Side-chain changes in a nanobody against a Roseofilum DUF732 domain-containing protein

Target, a DUF732 domain-containing protein from Roseofilum: MNQSVSFDDFLPTLLTPVESQAYQAIGQEQALELGQQTCSALNSGQTLEEHVRNVAQQLVSDGITEEQAQAIGGLSGKVIVAAVATLCPQHTTQLQQLELPLR

Starting nanobody, numbered sequentially along the chain: DVQLVESGGGLVQPGGSLRLSCAYSGSIDIPLSVDWYRQAPGKERELVAGILMLEVVNADSTNYADSVKGRFTISRDSAKNTVYLQMNSLKPEDTAVYYCNAYAIVRNTLRRYWGQGTQVTVSS

Computed backbone of the complex, before any changes:
Amino acid sequence: MNQSVSFDDFLPTLLTPVESQAYQAIGQEQALELGQQTCSALNSGQTLEEHVRNVAQQLVSDGITEEQAQAIGGLSGKVIVAAVATLCPQHTTQLQQLELPLR
Amino acid sequence: DVQLVESGGGLVQPGGSLRLSCAYSGSIDIPLSVDWYRQAPGKERELVAGILMLEVVNADSTNYADSVKGRFTISRDSAKNTVYLQMNSLKPEDTAVYYCNAYAIVRNTLRRYWGQGTQVTVSS
């Protein structure tokens, strides 16, 4: 059965156990808001690469630990993928050309 | 239209190995992820392993259920439009129908597709 897929249904399928714990901590509503921010940035003309860089810089500025960086960085990258795929799919070609710096 | 076809199932003794294949075809714009699910009689379908098809996501692109971690390996051959599940050290509790599931962009929409399943039976 071929049906369209929502952000809330797709994102959890991408997550490792550690990323799932981070997702539970911030919650579905906050994750969706972050995804919507991705689409807003792209719709305003920002490239996906610029958006990813901004997200990475914000994580560094928040002073997260190395353990937090792995979970939050991984979750953030997958929120971006899920948002582009489900919320603003007109930008999906940028996904295949992007090198994500969140490591 | 989009098709997923599983193959490689069969009867094997405990401790044996099988490799499942999921071949995907059709008008797919961007394949995003492929997962293997399994369903044993009387049980709910459960996720076994998944792989994210995007080269630019450098977080862990694979994930595994705890019950198969270390025994099963998911991999892909994009030139053949195929994802594999290598199943080693098989146990009777691995007996199930295994389903391939794909998420892909088709006509600018993320869509989910299922194969028809392949039976794996682990029995002495």

Nothing here was measured: every structure and every effect on binding was a computed prediction.

Step 1. Given N108R in CDR3, predicted binding stayed about level. The binder's asparagine had rested against target P89, whereas arginine only grazed P89 and Q90. A long, flexible side chain can turn its charge toward solvent, which may be why it was tolerated. The starting sequence remained the working design.

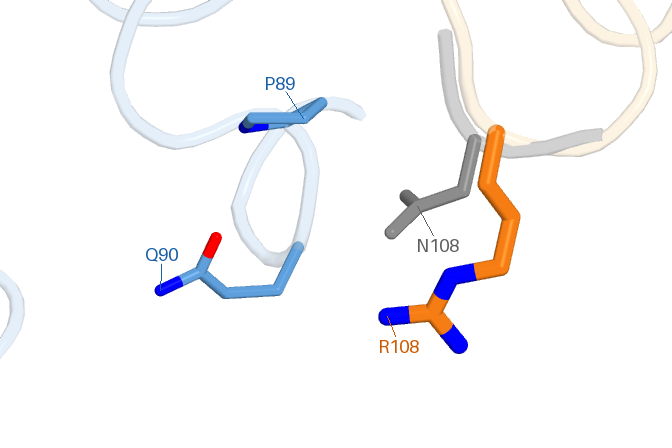
N108R beside target P89 and Q90, with the old side chain gray, the new one orange and target residues blue. In every panel, a dashed line is a polar contact in that particular model; the text goes by what most predictions agree on, which may be fewer bonds.

Step 2. The CDR3 double mutant Y103R, R111P was classed as strongly affinity-reducing in the prediction and was discarded. Binder Y103 had lain against target V5, F10 and T13, while R111 had brushed Q3 and V5; the variant could not be placed reliably. Either a charge on that largely nonpolar patch or a proline constraining the loop could have been responsible.

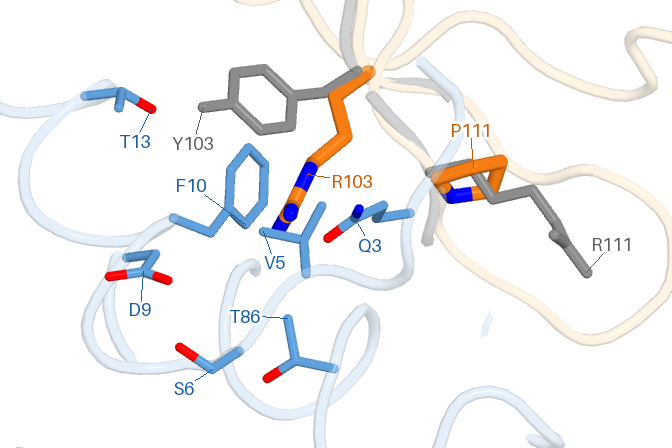
Y103R and R111P laid onto the earlier pose, near target Q3, V5, F10 and T13.

Step 3. Once the binder acquired I105M in CDR3, the complex was predicted to be more stable. Methionine met target A85 and T92, just as isoleucine had. Elsewhere, binder L52 gained contact with target L14, and framework N63 reached target L15 and hydrogen-bonded to the L14 backbone, although binder Y113 left target N2. The unbranched side chain perhaps let the nanobody settle more closely. I105M entered the working design.

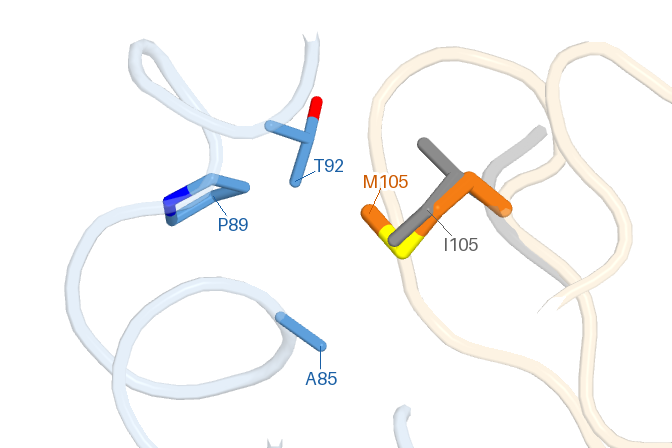
I105M with target A85, P89 and T92.

Step 4. Mutant L52K showed diminished binding in the model. This CDR2 leucine had touched target L14 and K78. Lysine kept L14 and hydrogen-bonded to the target T13 backbone, but binder D60 lost its backbone bond to K78, and binder N63 let go of L14 and L15. A positive charge so near a target lysine plausibly cost more than the new bond returned. Leucine was retained.

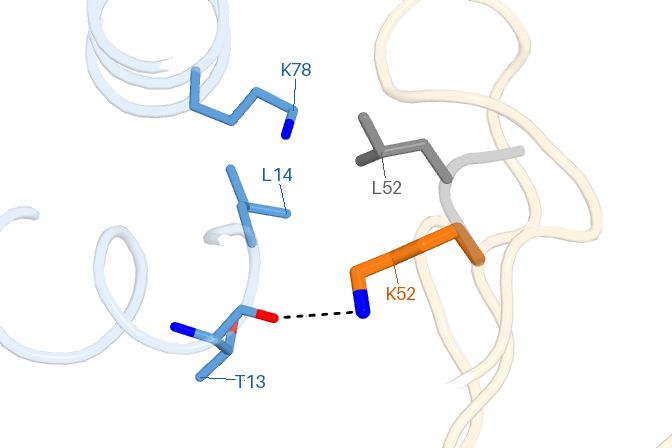
L52K with target T13, L14 and K78.

Step 5. With N108F, predicted binding dropped sharply, and the change was rejected. The CDR3 side chain moved its contact from target P89 to Q90, a small difference that hardly explained so large a loss. Since arginine had been tolerated with little hold on P89, the rigid, nonpolar ring seemed a likelier cause than the missing contact.

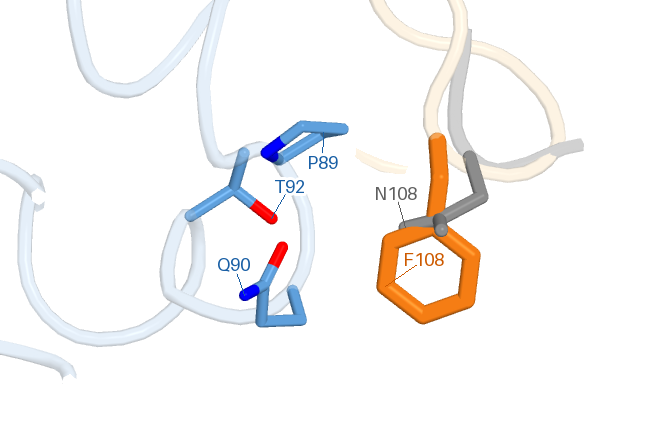
N108F with target P89, Q90 and T92.

Step 6. The combination of E55S in CDR2 with L110H and R111Y in CDR3 was computed to be strongly affinity-reducing, and was set aside. Binder L110 had sat among target V5, F10, A85 and T86, its backbone hydrogen-bonded to that of V5. Binder R111 had bonded to the target N2 backbone, and E55 had skimmed target L98. No dependable binding geometry remained. A polar histidine in leucine's hydrophobic site was a reasonable suspect, though it was not tested alone.

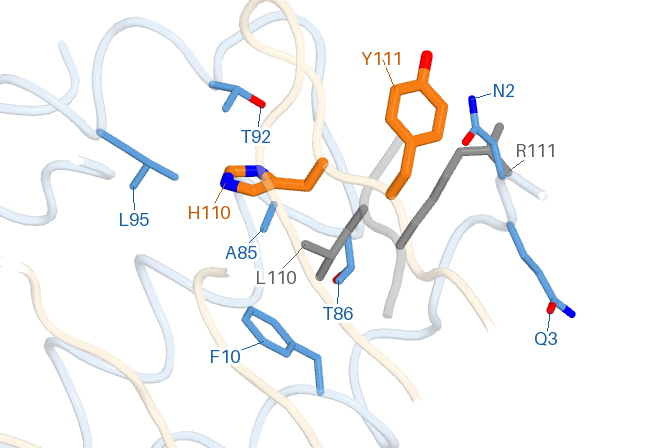
L110H and R111Y near target N2, Q3, F10, A85 and T86.

Step 7. With I30S, M53L and E55K in the binder, the complex was expected to be about as stable as before. Serine in CDR1 gave up isoleucine's contacts with target T92 and Q96, and binder L52 lost target L14. In CDR2, position 53 stayed clear of the target, and lysine lacked even glutamate's faint touch on target L98. The I30 contacts appeared dispensable in this combination. None of the changes was kept.

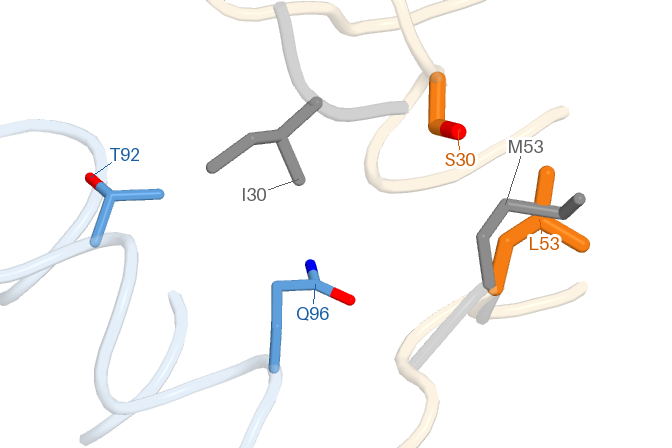
I30S and M53L, with target T92 and Q96.

Step 8. In the CDR2 mutant L52D, V56T, V57W, modelled binding was greatly diminished. The nanobody shifted on the target, aspartate lost leucine's contacts with target L14 and K78, and binder D60 and N63 lost their hydrogen bonds. Threonine met target L98 and E99, where valine had only grazed L98, while position 57 remained unengaged. Together with step 4, this suggested that position 52 disfavored either charge, although the other changes may have contributed. The variant was dropped.

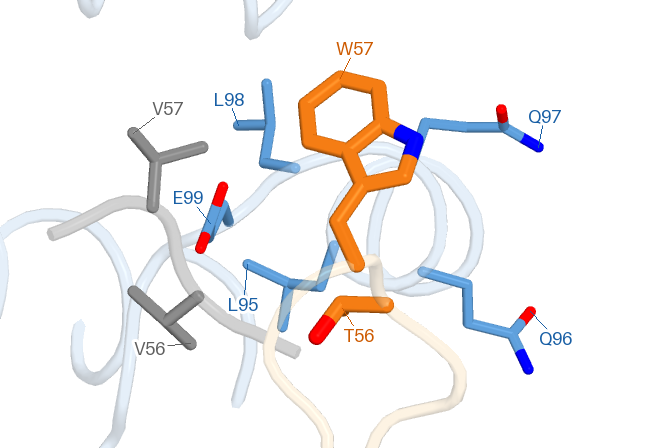
V56T and V57W near target L95 to E99, with the old binder laid onto the new pose.

Step 9. Given I30V in CDR1 and Y103L in CDR3, predicted binding fell steeply. Binder I30 had contacted target T92 and Q96, and Y103 had covered V5, F10 and T13, but the variant's placement was too uncertain to assign contacts. Because position 30 had already accepted serine, suspicion fell mainly on the loss of tyrosine. The working design was unchanged.

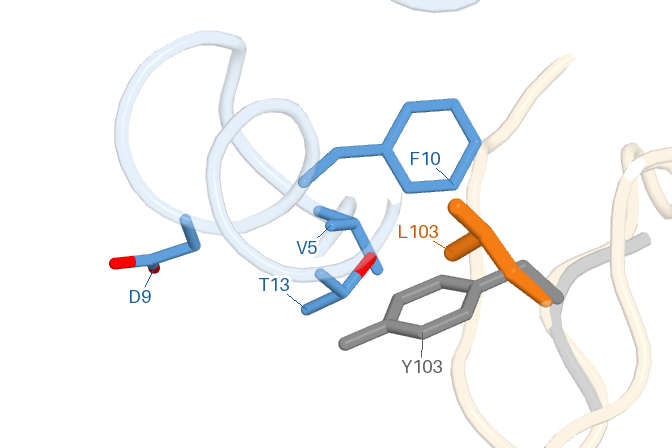
Y103L laid onto the earlier pose, with target V5, D9, F10 and T13.

Step 10. The CDR3 pair T109V and R112L was predicted to be affinity-reducing and was not adopted. Valine preserved threonine's contact with target S4, and leucine, like arginine, only skirted target V5, now also brushing Q3. Farther away, binder I30 lost target T92, binder L52 lost L14, and the hydrogen bond from binder N63 moved from the L14 backbone to that of L15. The added hydrophobic surface apparently found little to bury itself against.

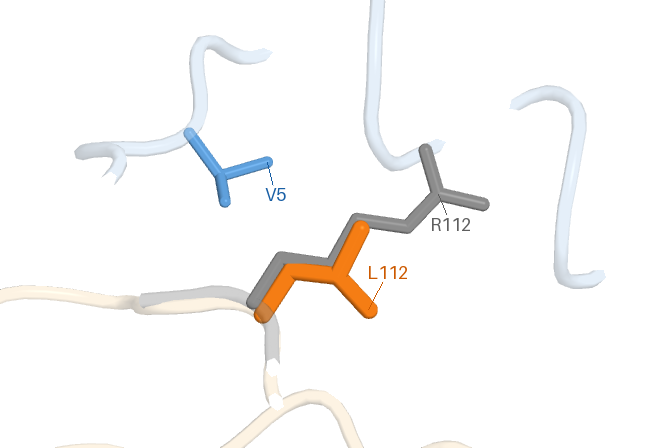
R112L beside target V5.

Step 11. When the binder took on S33R in CDR1 and R111S in CDR3, the modelled complex was about as stable as before. Serine 33 had scarcely reached target F10 and L14; arginine lay against target T13 and hydrogen-bonded to its backbone. Meanwhile position 111 lost its bond to the target N2 backbone, and binder N63 disengaged from target L14, L15 and T16. Gains and losses may have cancelled, and neither change was carried forward.

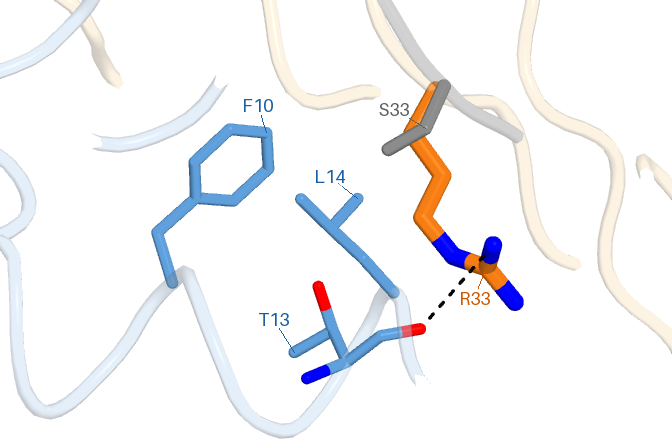
S33R with target F10, T13 and L14.

Step 12. For the single mutant Y103L, predicted binding was severely diminished. With tyrosine gone from target V5, F10 and T13, the nanobody again had no trustworthy placement, so this change alone sufficed for a loss like that in step 9. Hydrophobicity was evidently not enough: the site probably suited a broad aromatic ring beside F10. Tyrosine stayed.

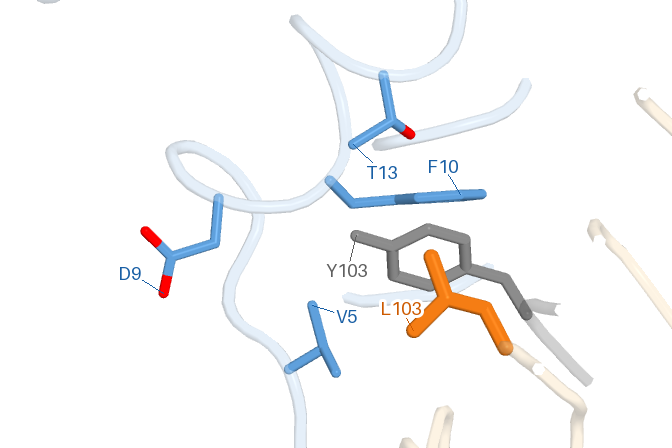
Y103L with target V5, D9, F10 and T13.

Step 13. With D35N in CDR1 and M53L in CDR2, predicted binding rose. The contacts did not explain why: position 35 remained at the fringe of target T13, position 53 made no lasting contact, and binder N63 lost its bond to the target L14 backbone. Removing a charge near the interface or altering the support of CDR2 might have helped, but neither change was isolated. Both joined the working design.

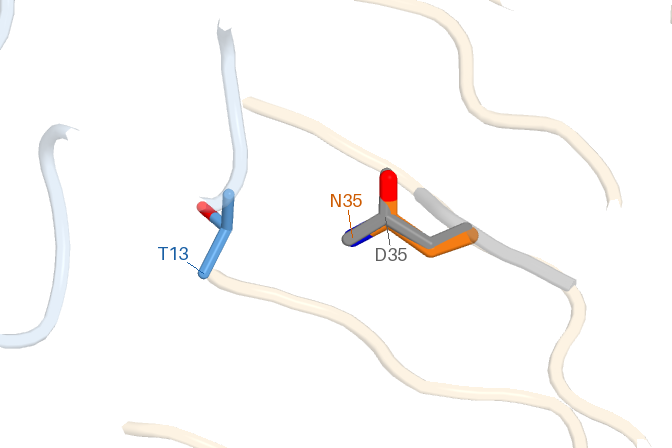
D35N beside target T13.

Step 14. The triple mutant N58F, N108G, R112Q came out of the prediction as roughly affinity-neutral. In CDR2, position 58 exchanged a main-chain hydrogen bond with target G74 for contact with G77. In CDR3, glycine kept only a trace of the contact with target P89, and glutamine remained as marginal to target N2, Q3 and V5 as arginine had been. Neither original CDR3 side chain seemed essential. The working design stood.

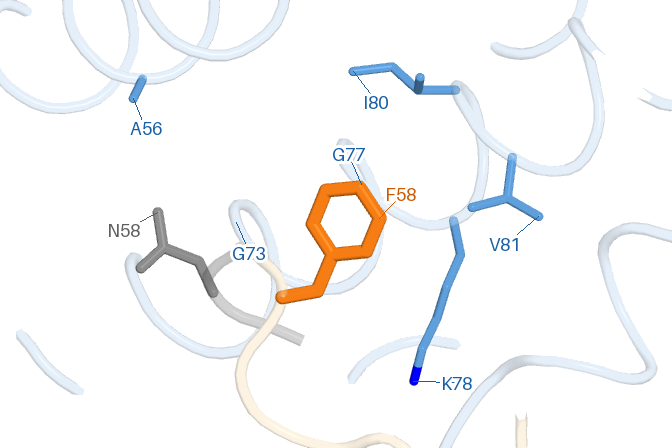
N58F near target A56, G73, G77, K78, I80 and V81.

Step 15. With the binder carrying N58F alone, the complex was expected to keep about the same stability. The backbone bond to target G74 again disappeared, and the ring settled against target G77 and L100. New nonpolar contact seemingly just paid for the lost bond, and the change was not taken up.

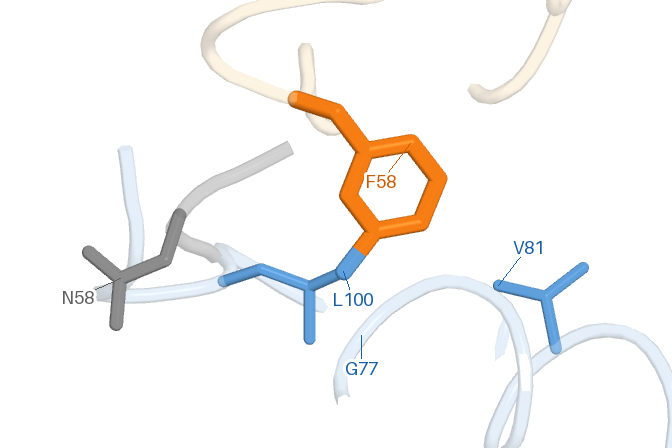
N58F near target G77, V81 and L100, with the old binder laid onto the new pose.

Step 16. Mutant V56H, L110Y, Y113N had greatly diminished predicted binding and was rejected. Binder V56 in CDR2 had touched target G77; in CDR3, Y113 had touched target N2, and L110 had filled the space among V5, F10, A85 and T86. The variant could not be positioned with any assurance. As in step 6, a polar ring may have fitted leucine's site poorly, though the accompanying changes left this unproven.

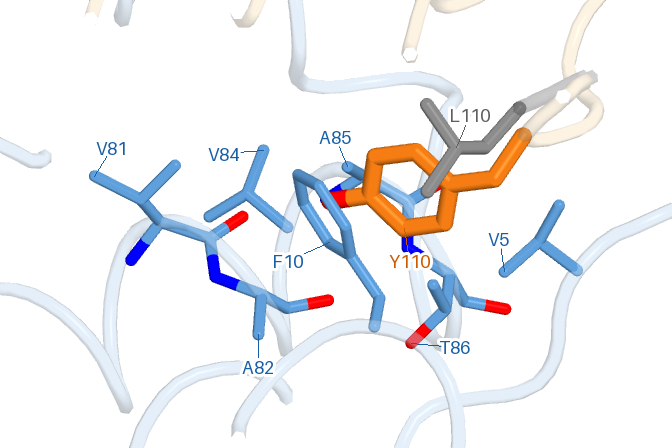
L110Y laid onto the earlier pose, near target V5, F10, V81, A85 and T86.

Step 17. Given L54F and N58Q in CDR2 and M105F in CDR3, computed binding dropped by a wide margin. Binder F54 kept leucine's partners, target V81 and L95, while position 58 traded its bond with target G74 for contact with A56. Binder F105 met target P89 instead of A85 and T92; binder N108 lost P89, and L110 lost A85. The ring at 105 may have crowded its CDR3 neighbors, but its share of the loss was unknown. All three changes were discarded.

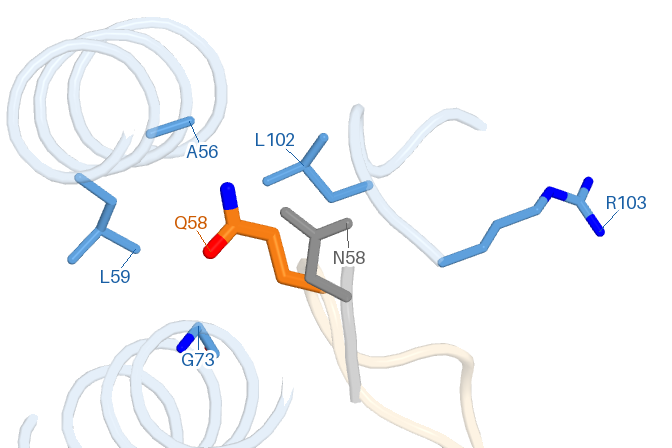
N58Q near target A56, L59, G73, L102 and R103.

Step 18. The CDR2 mutant L54V, E55K, N58F was classed as affinity-enhancing in the prediction. The smaller valine released target V81 but kept L95. Where glutamate had hardly reached target L98, lysine lay along L95 and L98, paired its backbone with that of L95 and hydrogen-bonded to the L98 backbone. Phenylalanine gave up the bond to target G74 and nestled among target V52, V55, A56, L59 and G73. Binder I30, L32 and V57 also gained target T93, A85 and L98, respectively. N58F alone had been neutral, as had the earlier combination containing E55K, so the changes probably acted together to reseat the loop. All three were kept.

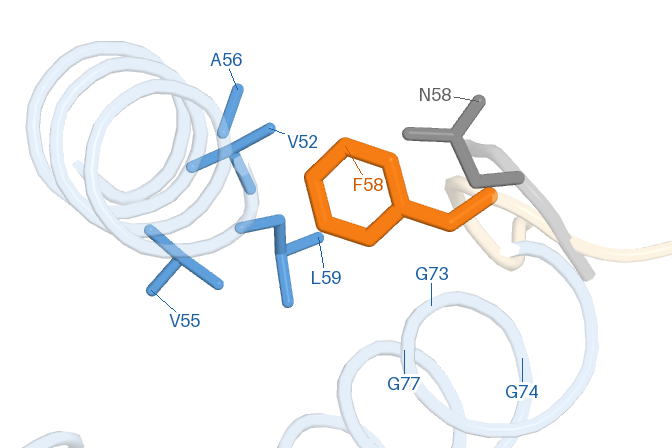
N58F among target V52, V55, A56, L59, G73, G74 and G77.

The best design overall carried D35N, M53L, L54V, E55K, N58F and I105M. It was predicted to bind far better than the starting nanobody, and its interface was modelled with confidence.

Final sequence: DVQLVESGGGLVQPGGSLRLSCAYSGSIDIPLSVNWYRQAPGKERELVAGILLVKVVFADSTNYADSVKGRFTISRDSAKNTVYLQMNSLKPEDTAVYYCNAYAMVRNTLRRYWGQGTQVTVSS

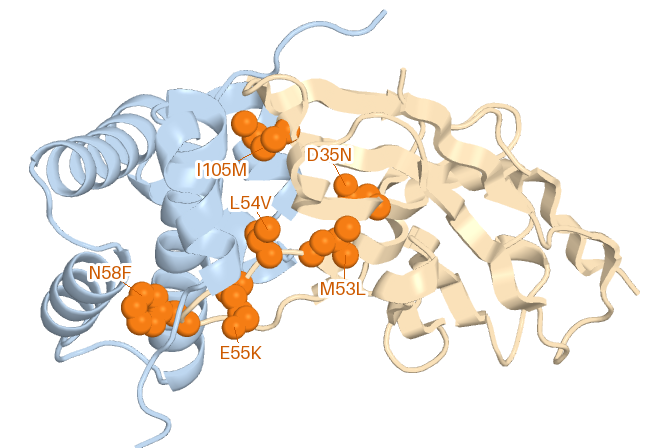
The whole final complex, with the target pale blue, the binder pale orange and side chains that differ from the start as orange spheres.

The predictions favored a largely hydrophobic grip shared between CDR3 and CDR2. In CDR3 they favored tyrosine at 103 against target V5, F10 and T13, and flexible methionine at 105 against target A85, P89 and T92; single changes supported both choices. Leucine at 110, seated among target V5, F10, A85 and T86 with its backbone bonded to V5, also appeared important, although it was replaced only in combinations.

In CDR2 they favored leucine at 52 beside target L14 and, as a set, a compact valine at 54, lysine at 55 along target L95 and L98, and phenylalanine at 58 in the nonpolar patch around target V52, V55, A56 and L59. Binder N35 and L53 were favored as a pair, for no evident structural reason.

The predictions disfavored leucine at binder position 103, lysine at 52 and phenylalanine at 108. Less directly, they argued against arginine at 103, aspartate at 52, rings at 105 or 110, and the joint introduction of nonpolar side chains at 109 and 112. Neither a new hydrogen bond nor extra hydrophobic bulk was enough in itself to improve predicted binding, particularly when existing contacts were lost in exchange.